The target is the X-Tfes XVIPCD domain-containing protein from Xanthomonadaceae.

Target sequence: MAVHPQPHDPLHQQAEDAIRRLEQGLGREYDDNSARLAASSAYLAKENGLSRIDHVVLSENTKSVRQGENVFVVEGALNDPAHKMAHMKTSDAIAQPVEQSLAQLQALGETRRQQQSQQQEQQREQSIAPQHRMV

Starting binder: SKEARRKIRKIKREIKDNPLALLLLKEVVKGRNNYSIEKKERLLRNLFFALMLGGHKEEDAKIFADYVKRQQ

Structure prediction before any mutation:
């Protein structure tokens, strides 16, 4: 559905979907904190090299750590030792407005595209004229 | 230190109740001599995260992951 004038980062939609499932499992409504969490989770995932978000989960309650102190983004199955995962404190994830997290997500994507283009350009220059530079 | 050893023993006892962390520990041990440094680092990082997901403090999970790394 193309309801927005600007393209969505797929990580953001995936984070929203995963967090809706998380909130439903907890018996909670999707609210402003859920939206903040989704945007922060998308940025966290991209920052840590995830290509998709399959799950968003909260830490278990123990004597040492209360339930939900940490939030985790997961690419892959939870029981797969090769899954990719990143975490942050839930309080940090909801402290930042959605718009700020989405701006950081977009900026990170632009930076990586620029780095890839620069790497390709540097490699091409080395391939074309490596010996001329030594003289 | 004595405090670090106590935390390591506690996690050793509790890890059997954390299937993901136990699986990751087994993978690290299995690949001790056969996995690349990069793969070992990833498994150790995932072990750290699995311990945190199971409710261990970040400091304690780091102590345990560092302990496992030293055993390599």
């Amino acid at each position: 559905m193309a309801v927005h004038p600007q393209p969505h980062d797929p990580l953001h939609q995936q984070a929203e979907d995963a967090i809706r499932r998380l909130e439903q499992g907890l018996g909670r409504e999707y609210d402003d904190n859920s939206a903040r969490l989704a945007a922060s989770s998308a940025y966290l995932a991209k920052e840590n090299g995830l290509s998709r978000i399959d799950h968003v989960v909260l830490s278990e309650n123990t004597k040492s750590v209360r339930q939900g102190e940490n939030v985790f983004v997961v690419e892959g199955a939870l029981n797969d030792p090769a899954h990719k995962m990143a975490h942050m404190k839930t309080s940090d994830a909801i402290a930042q407005p959605v718009e700020q997290s989405l701006a950081q997500l977009q900026a990170l994507g632009e930076t990586r595209r620029q780095q890839q283009s620069q790497q390709q350009e540097q490699q091409r220059e080395q391939s074309i004229a490596p010996q001329h530079r030594m003289v | 230190s004595k405090e670090a050893r106590r935390k390591i023993r506690k996690i050793k006892r509790e890890i059997k109740d954390n299937p993901l962390a136990l699986l990751l520990l087994k993978e690290v041990v299995k690949g001790r001599n056969n996995y690349s440094i990069e793969k070992k680092e990833r498994l150790l990082r995932n072990l750290f995260f699995a311990l945190m997901l199971g409710g261990h403090k970040e400091e304690d999970a780091k102590i345990f992951a560092d302990y496992v790394k030293r055993q390599q």

Every structure and binding outcome here is predicted by computation, and none is measured.

## Position 24

If we edit the starting binder by L24V, it is predicted to bind far more strongly. The start has no reliable placement on the target, whereas this variant settles with V24, in helix 2, against target P81. The shorter side chain may fit more easily beside the proline ring. This becomes the current lead.

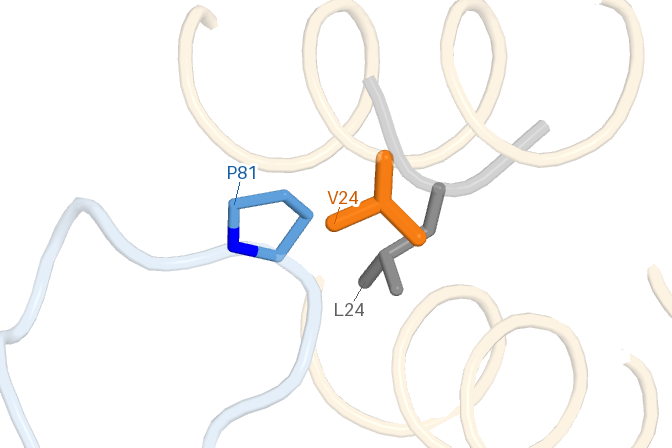
L24V beside target P81, with the old side chain gray, the new one orange and target residues blue. Each close-up shows one of several predicted models, with close polar atoms joined by dashes; the text goes by what most predictions agree on, which may be fewer bonds.

## Position 55

G55M likely makes the binder far looser than the current lead, according to the prediction. In the lead, this loop glycine hydrogen bonds through its backbone to target T62. With methionine, no convincing complex forms, perhaps because the loop needs glycine's flexibility or small size. We keep G55.

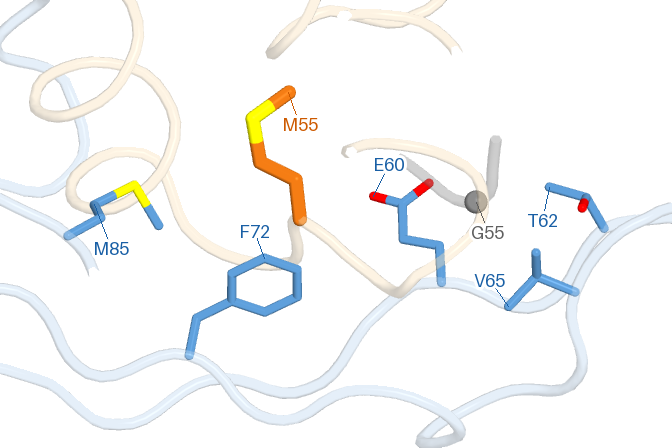
G55M laid onto the earlier pose, near target E60, T62 and V65.

## Position 56

So, H56N versus the current lead: predicted binding is far weaker. The binder's loop histidine only grazes target V65, yet asparagine leaves the whole placement uncertain. That faint contact doesn't explain so large a loss. H56 stays.

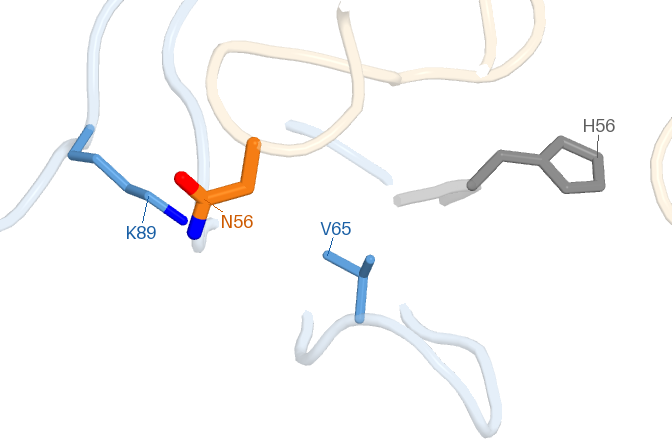
H56N laid onto the earlier pose, near target V65 and K89.

## Position 33

If we make N33R, the binder is expected to bind about as strongly as the current lead. Neither side chain at this helix 2 site keeps contact with the target, so the added charge probably has little to act on. We leave it behind.

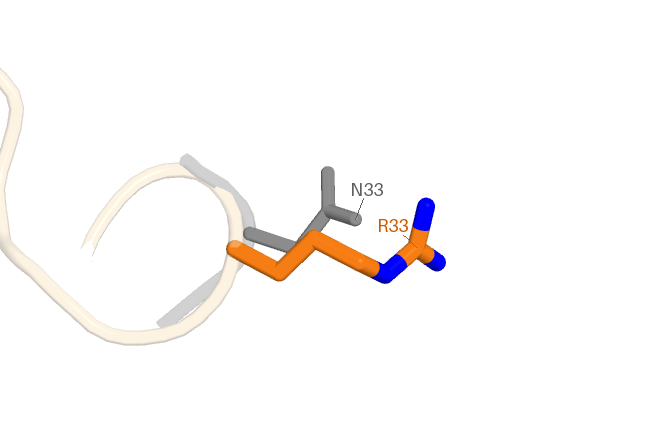
N33R, with no target residue close enough to draw.

## Position 49, valine

F49V makes for a far looser predicted binder than the current lead. From helix 3, F49 rests against target F72, M85 and H87, a largely hydrophobic patch on the strands. With valine, the binder has no dependable placement. This short, branched side chain may be unable to reach the patch, and we drop it.

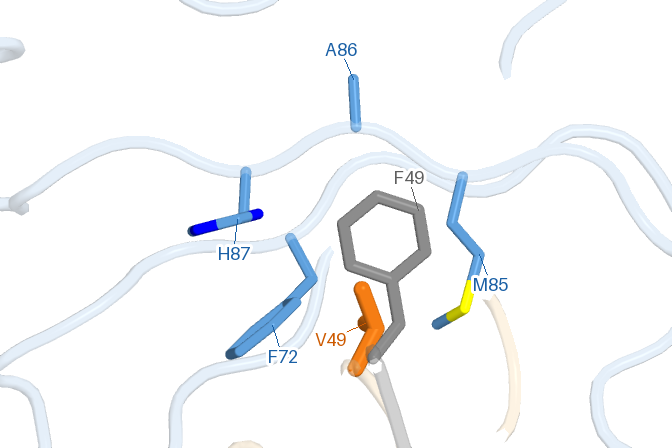
F49V with target F72, M85, A86 and H87.

## Positions 39 and 45

Now K39M/R45K versus the current lead: the variant is predicted to bind tighter. Neither original helix 3 residue holds a lasting contact. Afterward, M39 lies against target A82, K45 brushes target N48 and M85, and binder R42 gains a hydrogen bond to the A82 backbone. Methionine plausibly suits that nonpolar alanine better than lysine does, but we can't divide the credit. Both mutations join the lead.

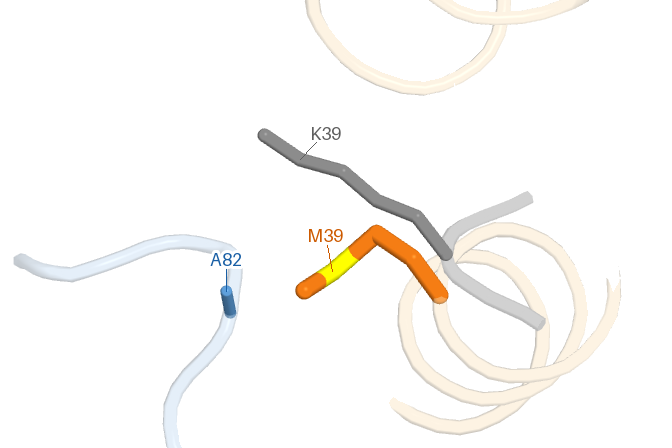
K39M beside target A82.

## Position 49, leucine

If we introduce F49L, the binder is predicted to bind far more strongly than the current lead. Phenylalanine here touches target F72, M85, A86 and H87, and leucine keeps all but A86. The gain therefore seems to come from fit: leucine may reach farther than valine while settling in more easily than a rigid ring. We carry L49 forward.

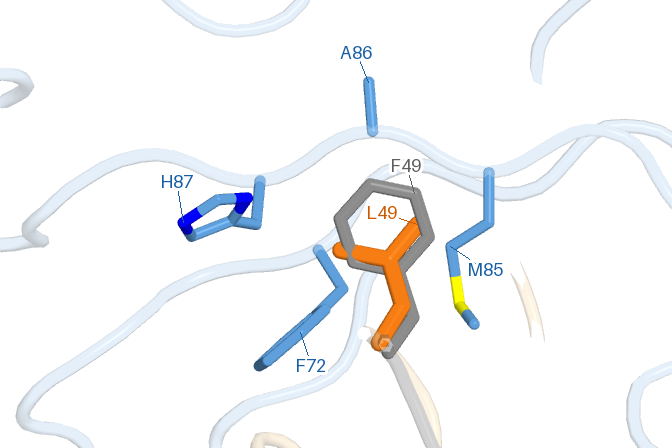
F49L with target F72, M85, A86 and H87.

## Positions 46 and 57

N46Q/K57Q is expected to make the binder far looser than the current lead. On helix 3, N46 hydrogen bonds to the backbone of target P81 and H83. Q46 bonds to both the backbone and side chain of H83, but lets go of P81. In the binder's loop, Q57 keeps lysine's contact with target S64 and adds a bond to its backbone.

Meanwhile, binder M39 and R42 lose their packing against target A82, though R42 also escapes the like charge of target K84. The longer glutamine at 46 may displace the helix, but neither mutation is tested alone. We take neither.

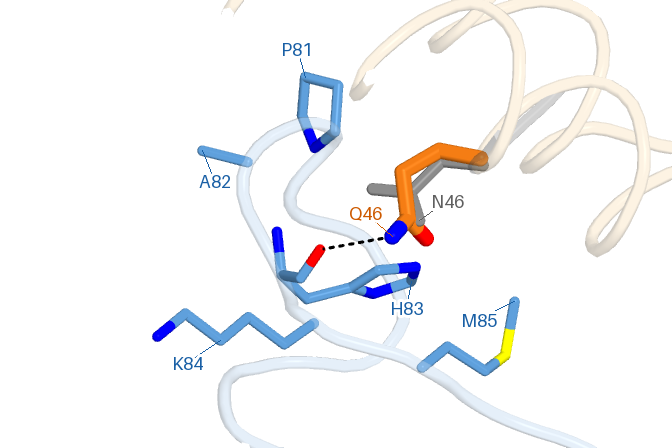
N46Q near target P81, A82 and H83.

## Position 49, aspartate

So, L49D against the current lead: modelled binding is far weaker. Aspartate still touches target F72 and M85, and now hydrogen bonds to H87. Binder L23 also reaches target N79, and binder K45 bonds to the target's M85 backbone. These additions probably can't repay the cost of burying a charge in a greasy patch. Leucine stays.

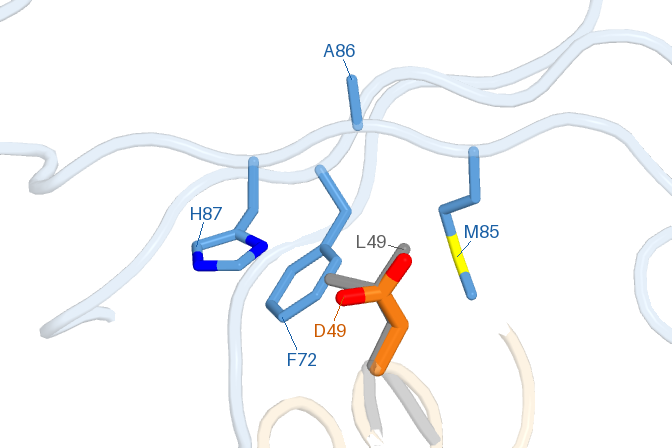
L49D with target F72, M85, A86 and H87.

## Position 20

If we apply L20V, the binder is predicted to bind less strongly than the current lead. L20, in helix 2, leans on target H83, while valine only skims L78 and H83. Lost reach seems to be the cost, despite a new contact between binder L23 and target N79. We retain L20.

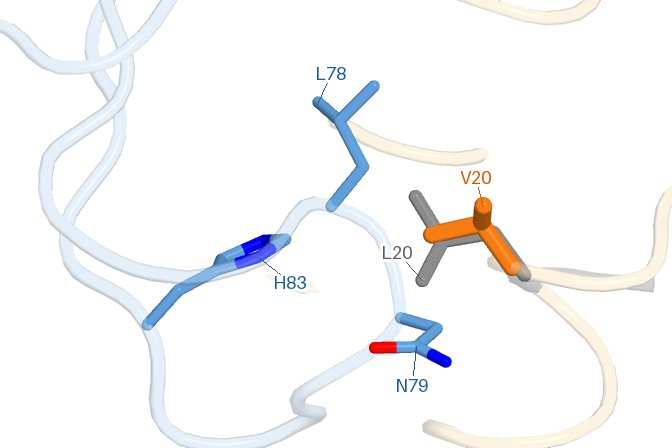
L20V near target L78, N79 and H83.

## Positions 24 and 52

V24L/M52V likely loosens predicted binding relative to the current lead. Either residue at 24 meets target P81. On helix 3, M52 covers target F72 and H87, whereas valine covers N70 and F72, and binder E58 picks up H87. The earlier preference for V24 makes leucine a suspect, but this pair can't settle it. Neither is kept.

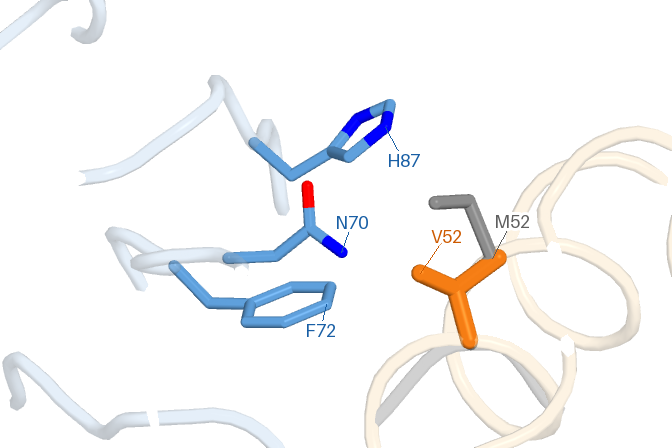
M52V with target N70, F72 and H87.

## Position 43

Next, L43P versus the current lead: the variant is computed to bind far more weakly. L43 sits against target P81 and A82, and proline holds neither. Binder M39 also loses target A82, binder R42 loses its hydrogen bond there, and binder L49 leaves target F72. Proline probably distorts helix 3, which carries all these binder residues. L43 remains.

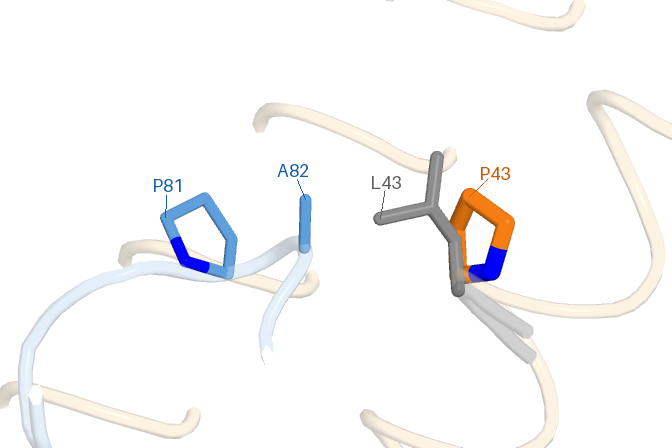
L43P beside target P81 and A82.

## Positions 49 and 56

If the mutations are L49Y/H56M, we expect weaker binding than the current lead's. Tyrosine keeps leucine's partners and adds target A86, but binder M52 loses target H87. M56, like histidine, only brushes target V65. The bulky ring may crowd its neighbor, though the loop mutation could also contribute. The lead is unchanged.

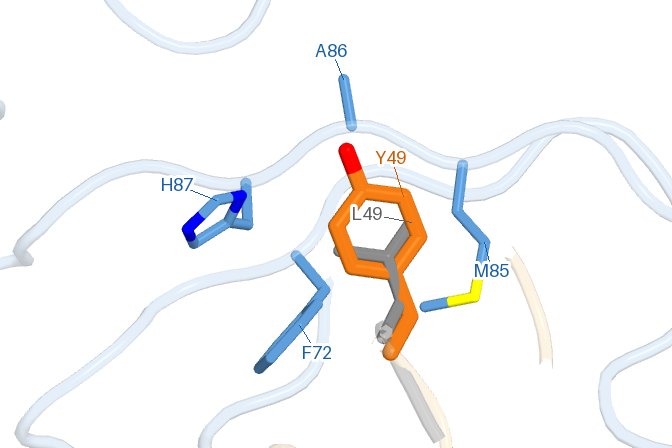
L49Y with target F72, M85, A86 and H87.

## Position 52

M52I leaves predicted binding neither clearly tighter nor looser than the current lead's. Isoleucine stays on target F72 and trades H87 for N70, apparently an even exchange between hydrophobic side chains of similar size. We stay with methionine.

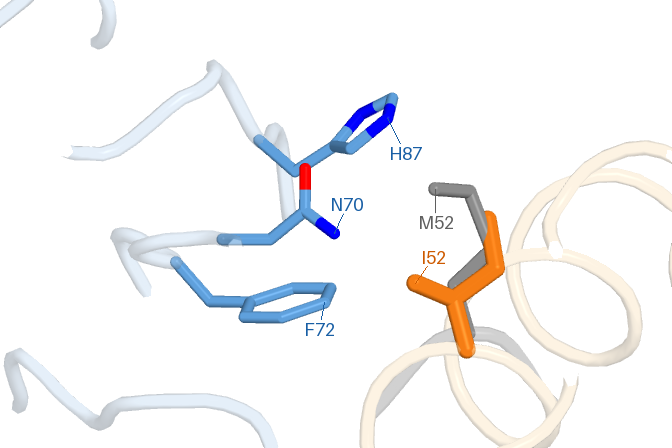
M52I with target N70, F72 and H87.

## Positions 20 and 52

So, L20Q/M52I versus the current lead: they are predicted to bind about the same. Q20 replaces packing against target H83 with a hydrogen bond to the target's L78 backbone. I52 keeps target F72 and H87 and adds N70. Since M52I alone changes little, glutamine's bond may compensate for the lost packing. We adopt neither.

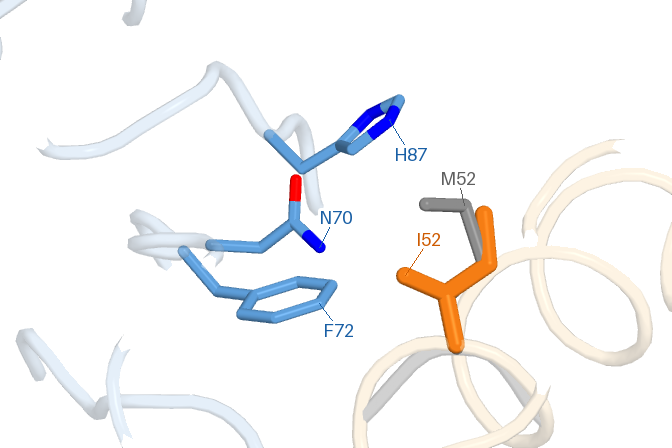
M52I near target N70, F72 and H87.

## Positions 23 and 46

If we edit the current lead by L23A/N46Y, it is predicted to bind far less strongly. In the lead, L23 on helix 2 touches target P81, and N46 bonds to the target backbone. The variant has no trustworthy placement. Alanine may remove packing, and tyrosine may be too large for asparagine's site, but we can't separate the effects. Both are dropped.

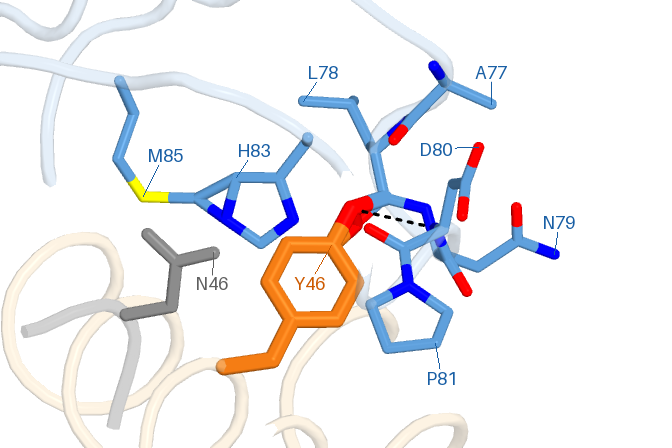
N46Y near target L78, P81, H83 and M85.

## Position 17

D17Y is expected to leave the binder about as tight as the current lead. Neither aspartate nor tyrosine in this binder loop steadily engages the target, so the ring apparently finds no partner. We keep D17.

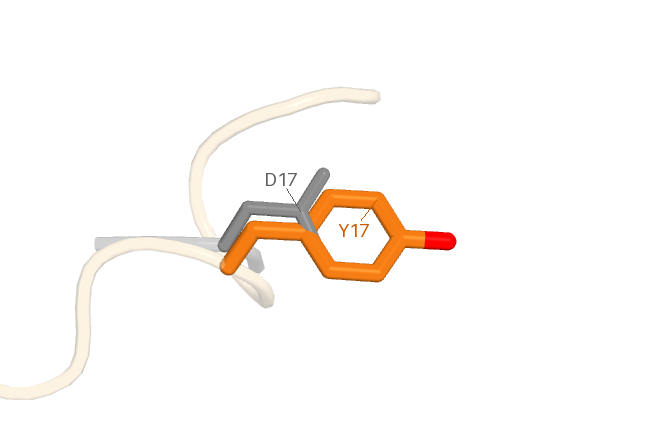
D17Y, with no target residue near enough to draw.

## Valines at 20 and 52

Now L20V/M52V versus the current lead: predicted binding is weaker. V20 loses target H83 and only grazes L78. V52 keeps target F72 but loses H87, which hydrogen bonds to binder E58. L20V alone gives a similar decline, so it may account for this one. Neither goes forward.

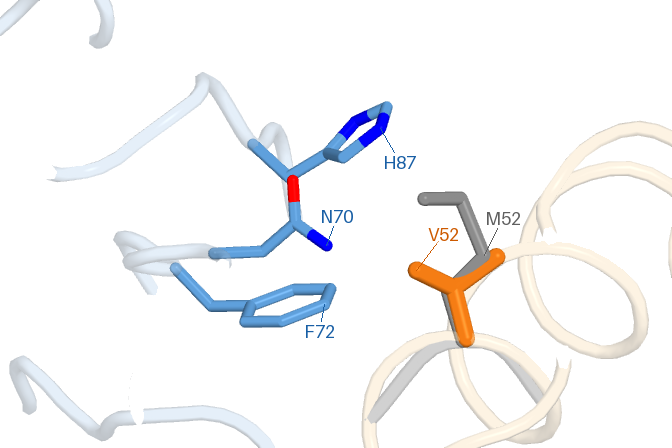
M52V near target N70, F72 and H87.

## Positions 20 and 49

L20V/L49F makes the binder far looser than the current lead in the prediction. V20 again gives up target H83 and skims L78. F49 touches target F72 and M85, but both it and binder M52 are off target H87. The loss exceeds that of L20V alone, consistent with the preference for leucine at 49. We keep both leucines.

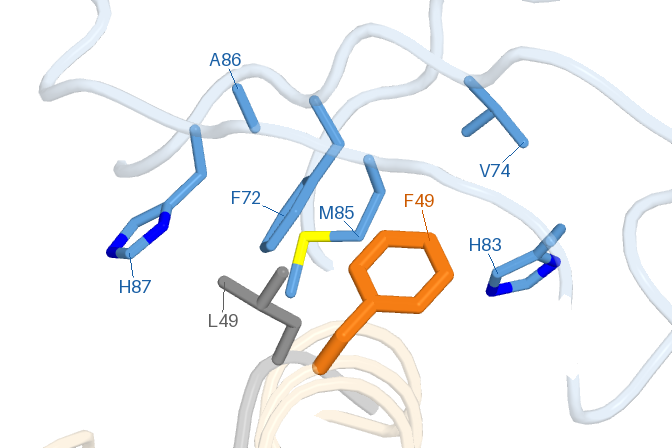
L49F near target F72, M85 and H87.

## What the target wants

The best design overall carries L24V/K39M/R45K/F49L and is predicted to bind far more strongly than the start, with a confidently modelled interface.

Final binder: SKEARRKIRKIKREIKDNPLALLVLKEVVKGRNNYSIEMKERLLKNLFLALMLGGHKEEDAKIFADYVKRQQ

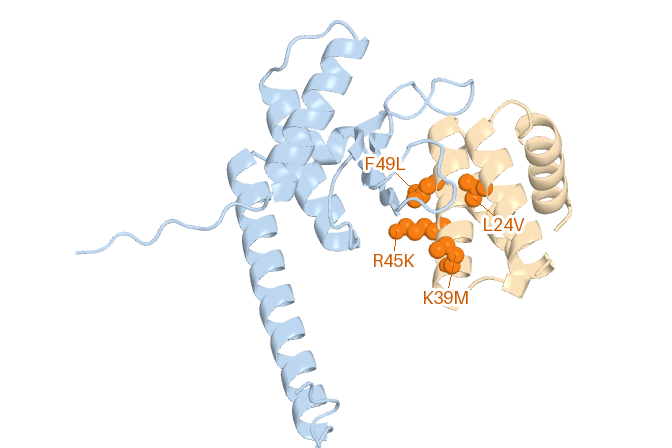
The final complex, with the target pale blue, the binder pale orange and side chains that differ from the start as orange spheres.

The predictions favor hydrophobic cover for target F72, M85 and H87, supplied by binder F48, L49, M52 and L53. Leucine is the best residue tried at 49, where variants with a shorter, charged or aromatic side chain all fare worse. Position 52 accepts methionine or isoleucine.

Around the target's P81 to H83 loop, they favor nonpolar packing from binder L23, V24 and L43, along with M39 paired with K45. Binder N46 and R42 supply hydrogen bonds to that loop's backbone, and position 20 seems to need the reach of leucine or glutamine.

They also favor keeping binder G55 and H56 near target T62 and V65, and avoiding proline at 43. Larger residues at 46 look risky, though they appear only in paired mutations. The substitutions at binder positions 17 and 33, away from the contacts, offer no predicted gain.